The site on this Mth938-like domain-containing protein poses a mixed chemical problem. It is built mostly from loops, with aromatic and aliphatic side chains lying among acidic and basic ones, so a binder has to cover greasy surface while accommodating charges of both signs.

Target sequence: MAVPKIDSYHFGMIVIDGRPYLRDVIIYPDRVEGKWWREEGHSVAPADVWEVLQSPPEVLVIGQGSAGRMEVPDETRQRLRQAGIEVIAEPTARACETYHRLCEKRRVVAALHLTC

The starting design is a helical minibinder of 79 residues: NKKLERYKKRFKEEYESTKEFLNQEVPKKYKILAVKEFKEDFEYYKDKFKDLSKEELEELKKFHEELAEELEKYFEENQ

Folding the sequences together gives this model.
Amino acid sequence: MAVPKIDSYHFGMIVIDGRPYLRDVIIYPDRVEGKWWREEGHSVAPADVWEVLQSPPEVLVIGQGSAGRMEVPDETRQRLRQAGIEVIAEPTARACETYHRLCEKRRVVAALHLTC
Amino acid sequence: NKKLERYKKRFKEEYESTKEFLNQEVPKKYKILAVKEFKEDFEYYKDKFKDLSKEELEELKKFHEELAEELEKYFEENQ
């Protein structure tokens, strides 16, 4: 089974395996969640990555939005680290590049904020 | 209720982001899809709102419906 491939990313839109997504996404090795909800729009709480914590990847790549404004609080980073997950948080265009480099080599999940 | 106000804030943020997306240089079909998906958000995320009372849930639903109407008008006026 091939992992999902990001075809392109622009403000507010990401194309994955030929399908457009207009909301925030989580890319799992075997599926895409197309409407990733967070209670705080510019912050990632542990509850927002609950499924990631339940089935830990080697790496969680977090796209912080087009301008990098979405925060990943220390509490969330600590919970992910305690689960053995390497966290890479970057502005979303760079997060997409990091996902490209890693997705065929390691078990990677990408949680991507698409707008500001 | 802090949860209700937080959920309203989230829908307002999504509304504003969608309006900004409608101003992008992208094919109209994606703008149509963006409006459609916003209109579907309340039902799609309903399970996230289980901590609200019935009255609070109806208030949130009405708030979202008003934003969806405003978004649709914005889209139509900015064709």

The structures and the effects on binding all come from a prediction model, so they are presumably sensible estimates, but none is a measurement. Each mutant is made from, and compared with, the best design so far, called the reference.

## Thr18→Asp

With Thr18→Asp, in helix 1, the binder comes out ahead in the prediction. The threonine only grazes target Arg23, whereas the aspartate forms a salt bridge with it. That charge pairing probably explains the gain, even though binder Glu37 loses touch with target Lys35. This mutant becomes the reference.

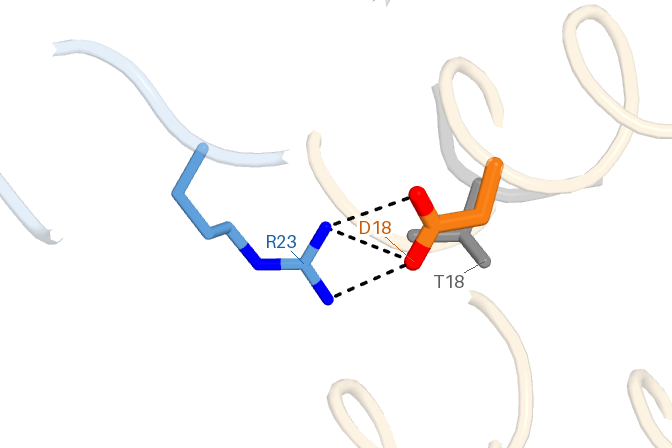
Thr18→Asp beside target Arg23, with the old side chain in gray, the new one in orange and the target in blue. The close-ups each come from a single predicted structure, whose polar contacts are dashed; the text follows the consensus of the predictions, so the two can differ.

## Arg10→Tyr

Arg10→Tyr comes out behind in the prediction. From helix 1, the arginine lies against target Trp37, Glu39, Glu40 and Gly41 and hydrogen-bonds to the backbone of Arg38. Tyrosine keeps only the Trp37 contact, which suggests that its rigid ring is poorly placed to engage the polar part of this loop. Arg10 stays.

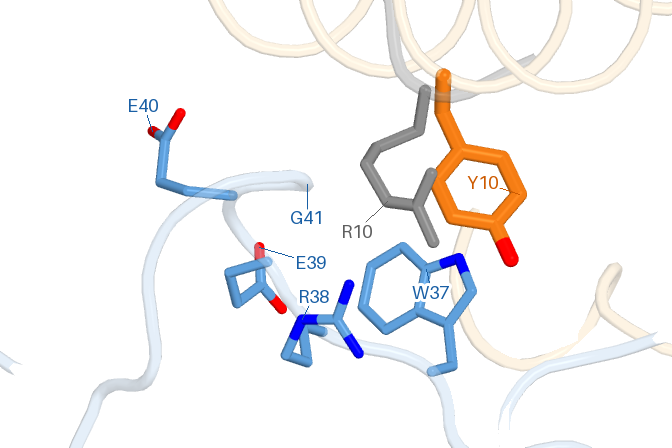
Arg10→Tyr against the target loop from Trp37 to Gly41.

## Ala34→Phe

The prediction puts Ala34→Phe, in helix 2, far behind the reference. Alanine scarcely reaches target Leu22 and Arg23. The phenyl ring presses on target Gly12 and Leu22, while binder Leu33 loses its own hold on Leu22. The ring is probably too bulky for the space, and it is not kept.

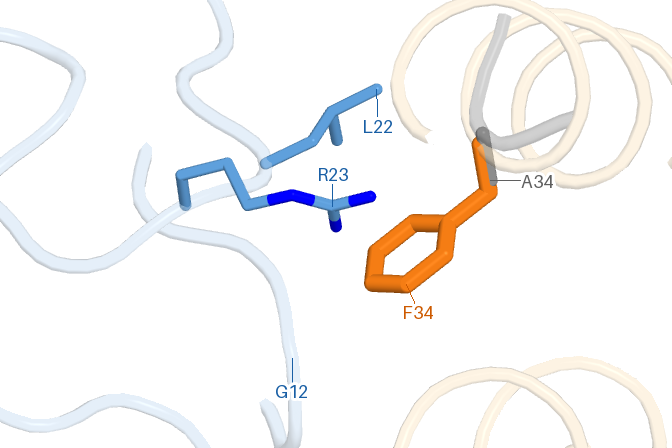
Ala34→Phe with target Gly12, Leu22 and Arg23.

## Glu14→Asp

Glu14→Asp comes out about level, so the reference stands. The shorter acid on helix 1 still rests against target Arg23 but no longer forms a salt bridge with it. That bridge seems dispensable, perhaps because binder Asp18 already pairs with the same arginine.

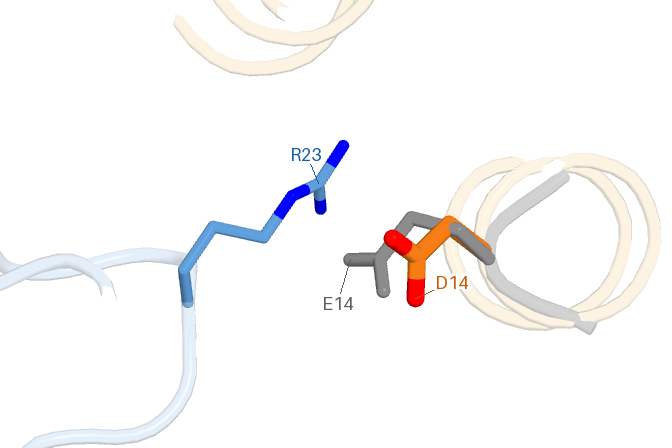
Glu14→Asp next to target Arg23.

## Arg10→Lys + Leu33→Phe

Together, Arg10→Lys + Leu33→Phe fall behind in the prediction and are dropped. Lysine keeps the contact with target Trp37 and the backbone hydrogen bond to Arg38, but lets go of Glu39 through Gly41. Binder Lys3 and Arg6 also lose contacts with target Glu39. On helix 2, phenylalanine meets target Leu22 as leucine does. The looser grip on the acidic loop is a plausible cause, but the effects of the two replacements cannot be separated.

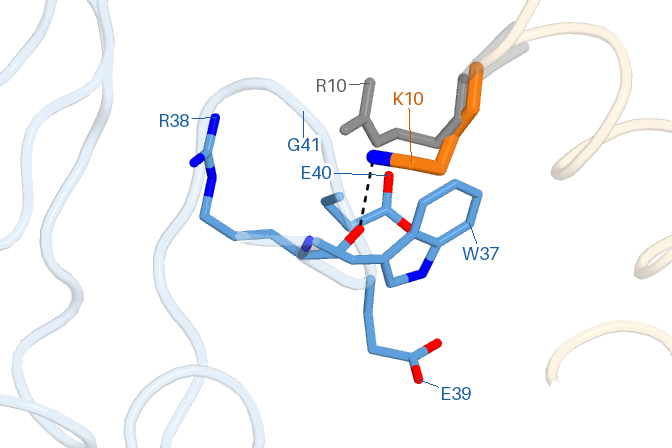
Arg10→Lys alongside target Trp37 through Gly41.

## Glu13→Thr + Lys48→Phe

The double mutant Glu13→Thr + Lys48→Phe comes out far behind, and neither replacement is retained. Position 13, in helix 1, merely shifts from brushing target Gly41 to brushing His42, and position 48, in helix 2, touches target Trp37 with either side chain. Elsewhere, binder Lys3 and Arg6 lose their salt bridges to target Glu39. These changes do not clearly explain so large a drop, or show which replacement causes it.

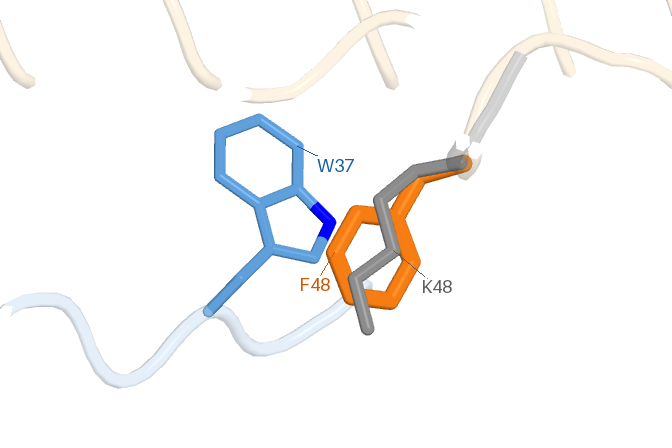
Lys48→Phe beside target Trp37.

## Arg6→Lys

The prediction hardly moves with Arg6→Lys, and arginine stays. On helix 1 it bridges to both Glu39 and Glu40 of the target, while lysine pairs with Glu40 alone. The link from this position to Glu39 therefore appears to matter little by itself.

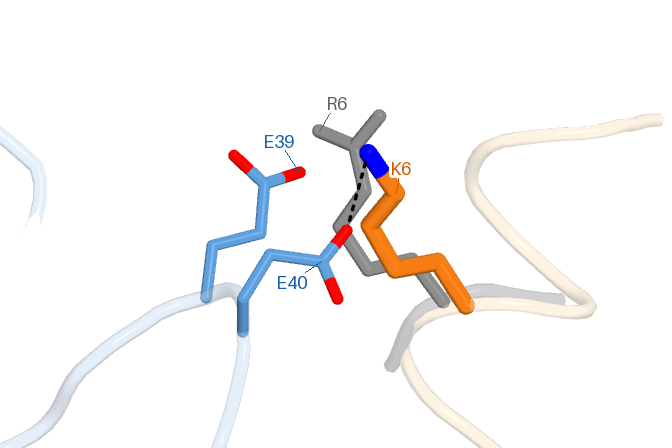
Arg6→Lys with target Glu39 and Glu40.

## Lys3→Arg

Lys3→Arg, near the start of helix 1, roughly ties with the reference and is not adopted. Either base forms a salt bridge with target Glu39, so the guanidinium group seems to add nothing over the amine.

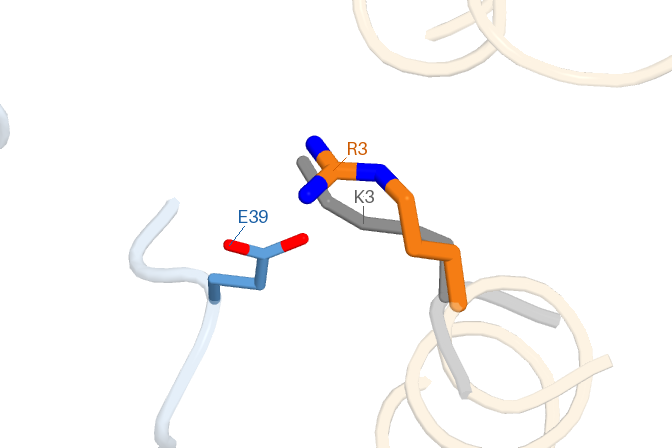
Lys3→Arg near target Glu39.

## Phe21→His

Phe21→His lands far behind in the prediction. The phenylalanine, on helix 1, covers target Gly12 and Met13, whereas histidine sits against target Phe11 and Gly12, leaving the methionine. Distant contacts shift too: binder Lys3 and Arg10 lose contacts with the acidic loop, while Glu37 and Tyr44 gain them with target Lys35 and Glu33, respectively. A smaller, more polar ring probably suits this nonpolar patch poorly. Phe21 stays.

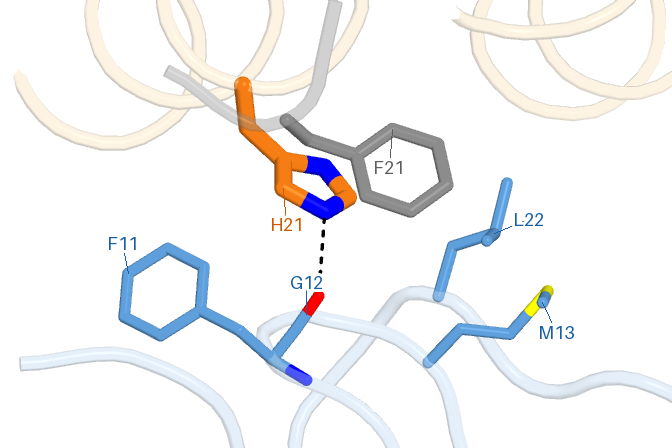
Phe21→His among target Phe11, Gly12, Met13 and Leu22.

## Glu14→Ile + Tyr44→Ala

Glu14→Ile + Tyr44→Ala comes out ahead in the prediction. Isoleucine gives up the salt bridge to target Arg23 but still lies against it, and alanine, on helix 2, keeps the tyrosine's contact with target Lys35. Binder Glu37 now touches Arg23 and forms a salt bridge with Lys35. Removing an acid may ease charge crowding around the arginine, or removing the ring may let Glu37 settle, but neither replacement is tested alone. Both join Asp18 in the new reference.

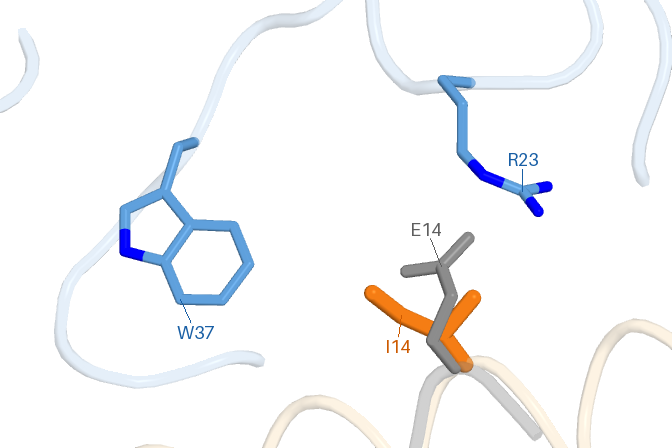
Glu14→Ile with target Arg23 and Trp37.

## Glu20→Asp + Tyr30→Phe

Neither ahead nor behind, Glu20→Asp + Tyr30→Phe leaves the reference in place. The shorter acid on helix 1 still touches target Phe11, and the ring on helix 2 still covers target Met13 and Pro20. The tyrosine hydroxyl looks unnecessary against these nonpolar partners.

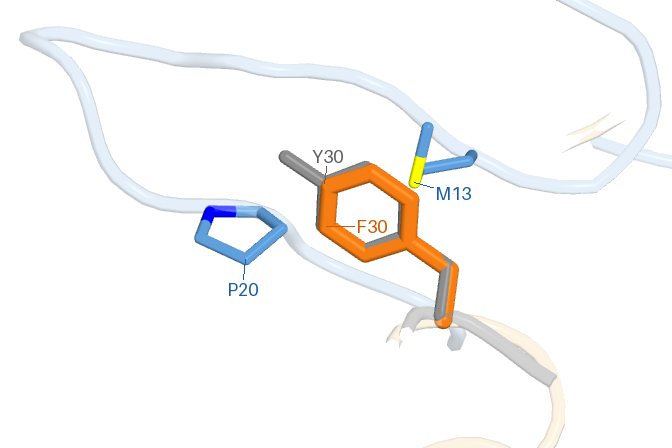
Tyr30→Phe against target Met13 and Pro20.

## Tyr7→Phe

Tyr7→Phe, in helix 1, is about even in the prediction and is not carried forward. Phenylalanine makes fuller contact with target Trp37, which the tyrosine only skims, but binder Lys3 loses its bridge to target Glu39. The changes may cancel, or both may be minor.

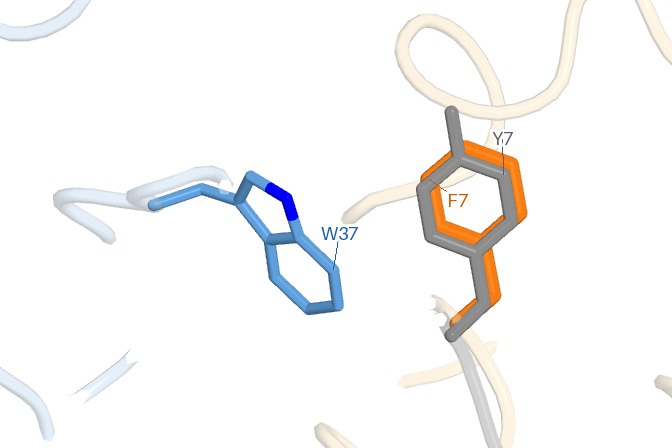
Tyr7→Phe next to target Trp37.

## Arg10→Asn

With Arg10→Asn the design comes out level, and the reference keeps arginine. Asparagine covers less of the loop, yet it touches target Trp37 and hydrogen-bonds to the backbone of Arg38 and Glu39. The binder's own Phe11 now reaches Trp37 and its Arg6 leans on target Glu40, although the Lys3 salt bridge is lost. These gains may supply the compensation that the tyrosine and lysine mutants, made from an earlier reference, lack.

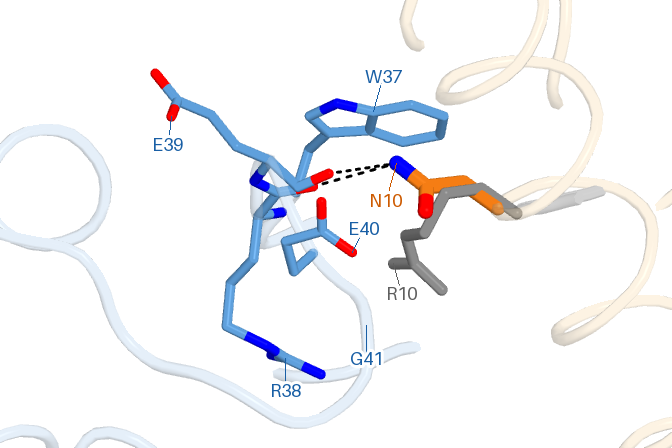
Arg10→Asn at the target loop spanning Trp37 to Gly41.

## Glu20→Leu

Glu20→Leu makes no clear difference to the prediction and is set aside. Leucine lies on target Phe11 just as glutamate does. Binder Gln24 gains a hydrogen bond to that residue's backbone, while binder Phe21 loses contact with it, so a greasier side chain seems only to redistribute the interactions.

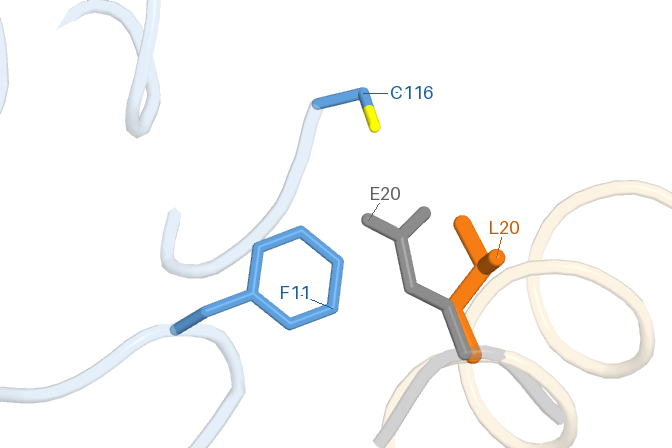
Glu20→Leu with target Phe11 and Cys116.

## Ala34→Val

Ala34→Val finishes on a par with the reference, which retains alanine. Valine makes proper contact with target Leu22, and again binder Gln24 gains, and Phe21 loses, an interaction with target Phe11. Set beside the phenylalanine mutant, this suggests room for a small branched side chain but not for a large ring.

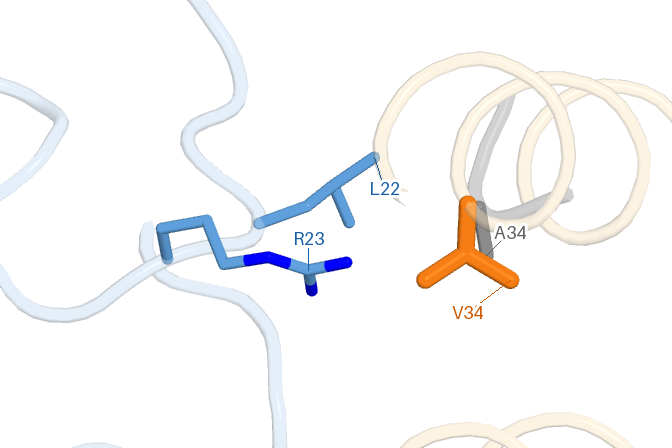
Ala34→Val beside target Leu22 and Arg23.

## Gln24→Asp

In the loop after helix 1, Gln24→Asp comes out about even and is not kept. Glutamine rests on target Phe11, whereas aspartate finds no lasting partner on the target. This contact apparently contributes little.

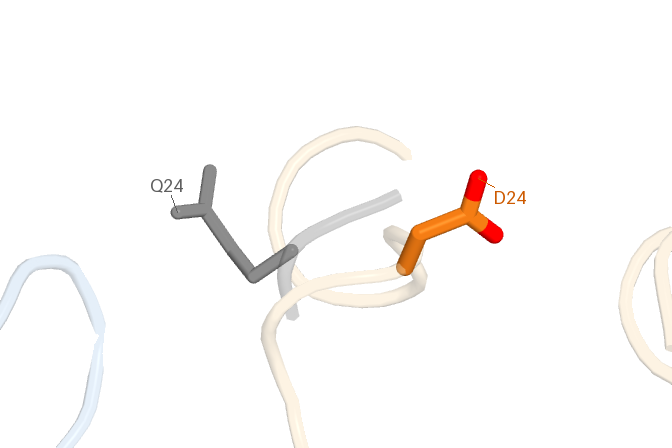
Gln24→Asp, with the old binder laid onto the new pose and no target residue near enough to draw.

## Ser17→Ala

The prediction is essentially unchanged by Ser17→Ala, so serine remains. Both side chains sit against target Thr115 from helix 1, but only serine hydrogen-bonds to it. That bond may be worth little more than the bonds to water it displaces.

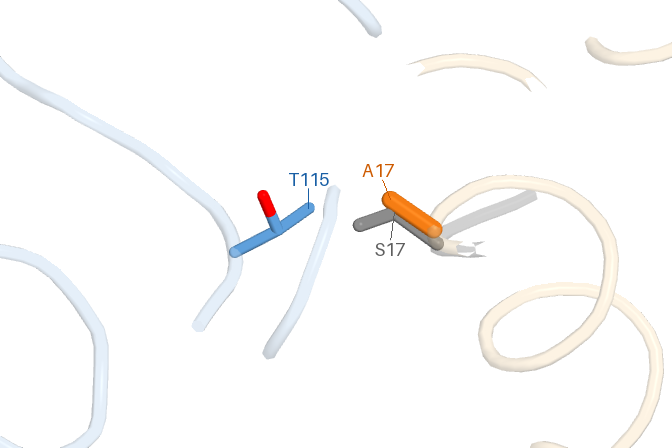
Ser17→Ala against target Thr115.

## What the target wants

The best design carries Glu14→Ile + Thr18→Asp + Tyr44→Ala. It comes out far ahead of the start in the prediction, with a confidently modelled interface.

Final sequence: NKKLERYKKRFKEIYESDKEFLNQEVPKKYKILAVKEFKEDFEAYKDKFKDLSKEELEELKKFHEELAEELEKYFEENQ

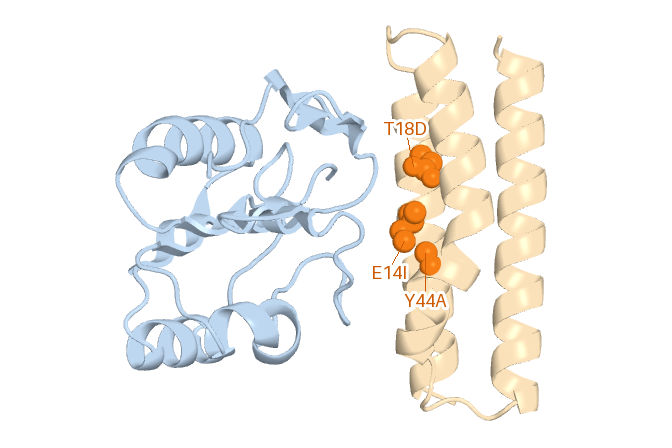
The final complex, with the target in pale blue, the binder in pale orange and the side chains that differ from the start as orange spheres.

The predictions favor well-placed acids around the target's basic residues: binder Asp18 and Asp41 pair with Arg23, and Glu37 with Lys35. Position 14 need not be acidic, and isoleucine there is favored in combination with alanine at 44.

On the nonpolar patch around target Gly12, Met13, Pro20 and Leu22, they favor phenylalanine at binder position 21, accompanied by Leu33 and either tyrosine or phenylalanine at 30. The target loop from Trp37 to Gly41 is best served by a residue at 10 that hydrogen-bonds to its backbone and reaches Glu39, as arginine and asparagine do. Basic residues at 3 and 6 meet its glutamates, and binder Tyr45, Lys48 and Phe49 cover Trp37, although these last three are not tested singly.

Binder positions 3, 6, 7, 17, 20 and 24 tolerate the replacements tried. The predictions disfavor histidine at 21, a bulky ring at 34, tyrosine at 10, and the combinations Arg10→Lys + Leu33→Phe and Glu13→Thr + Lys48→Phe.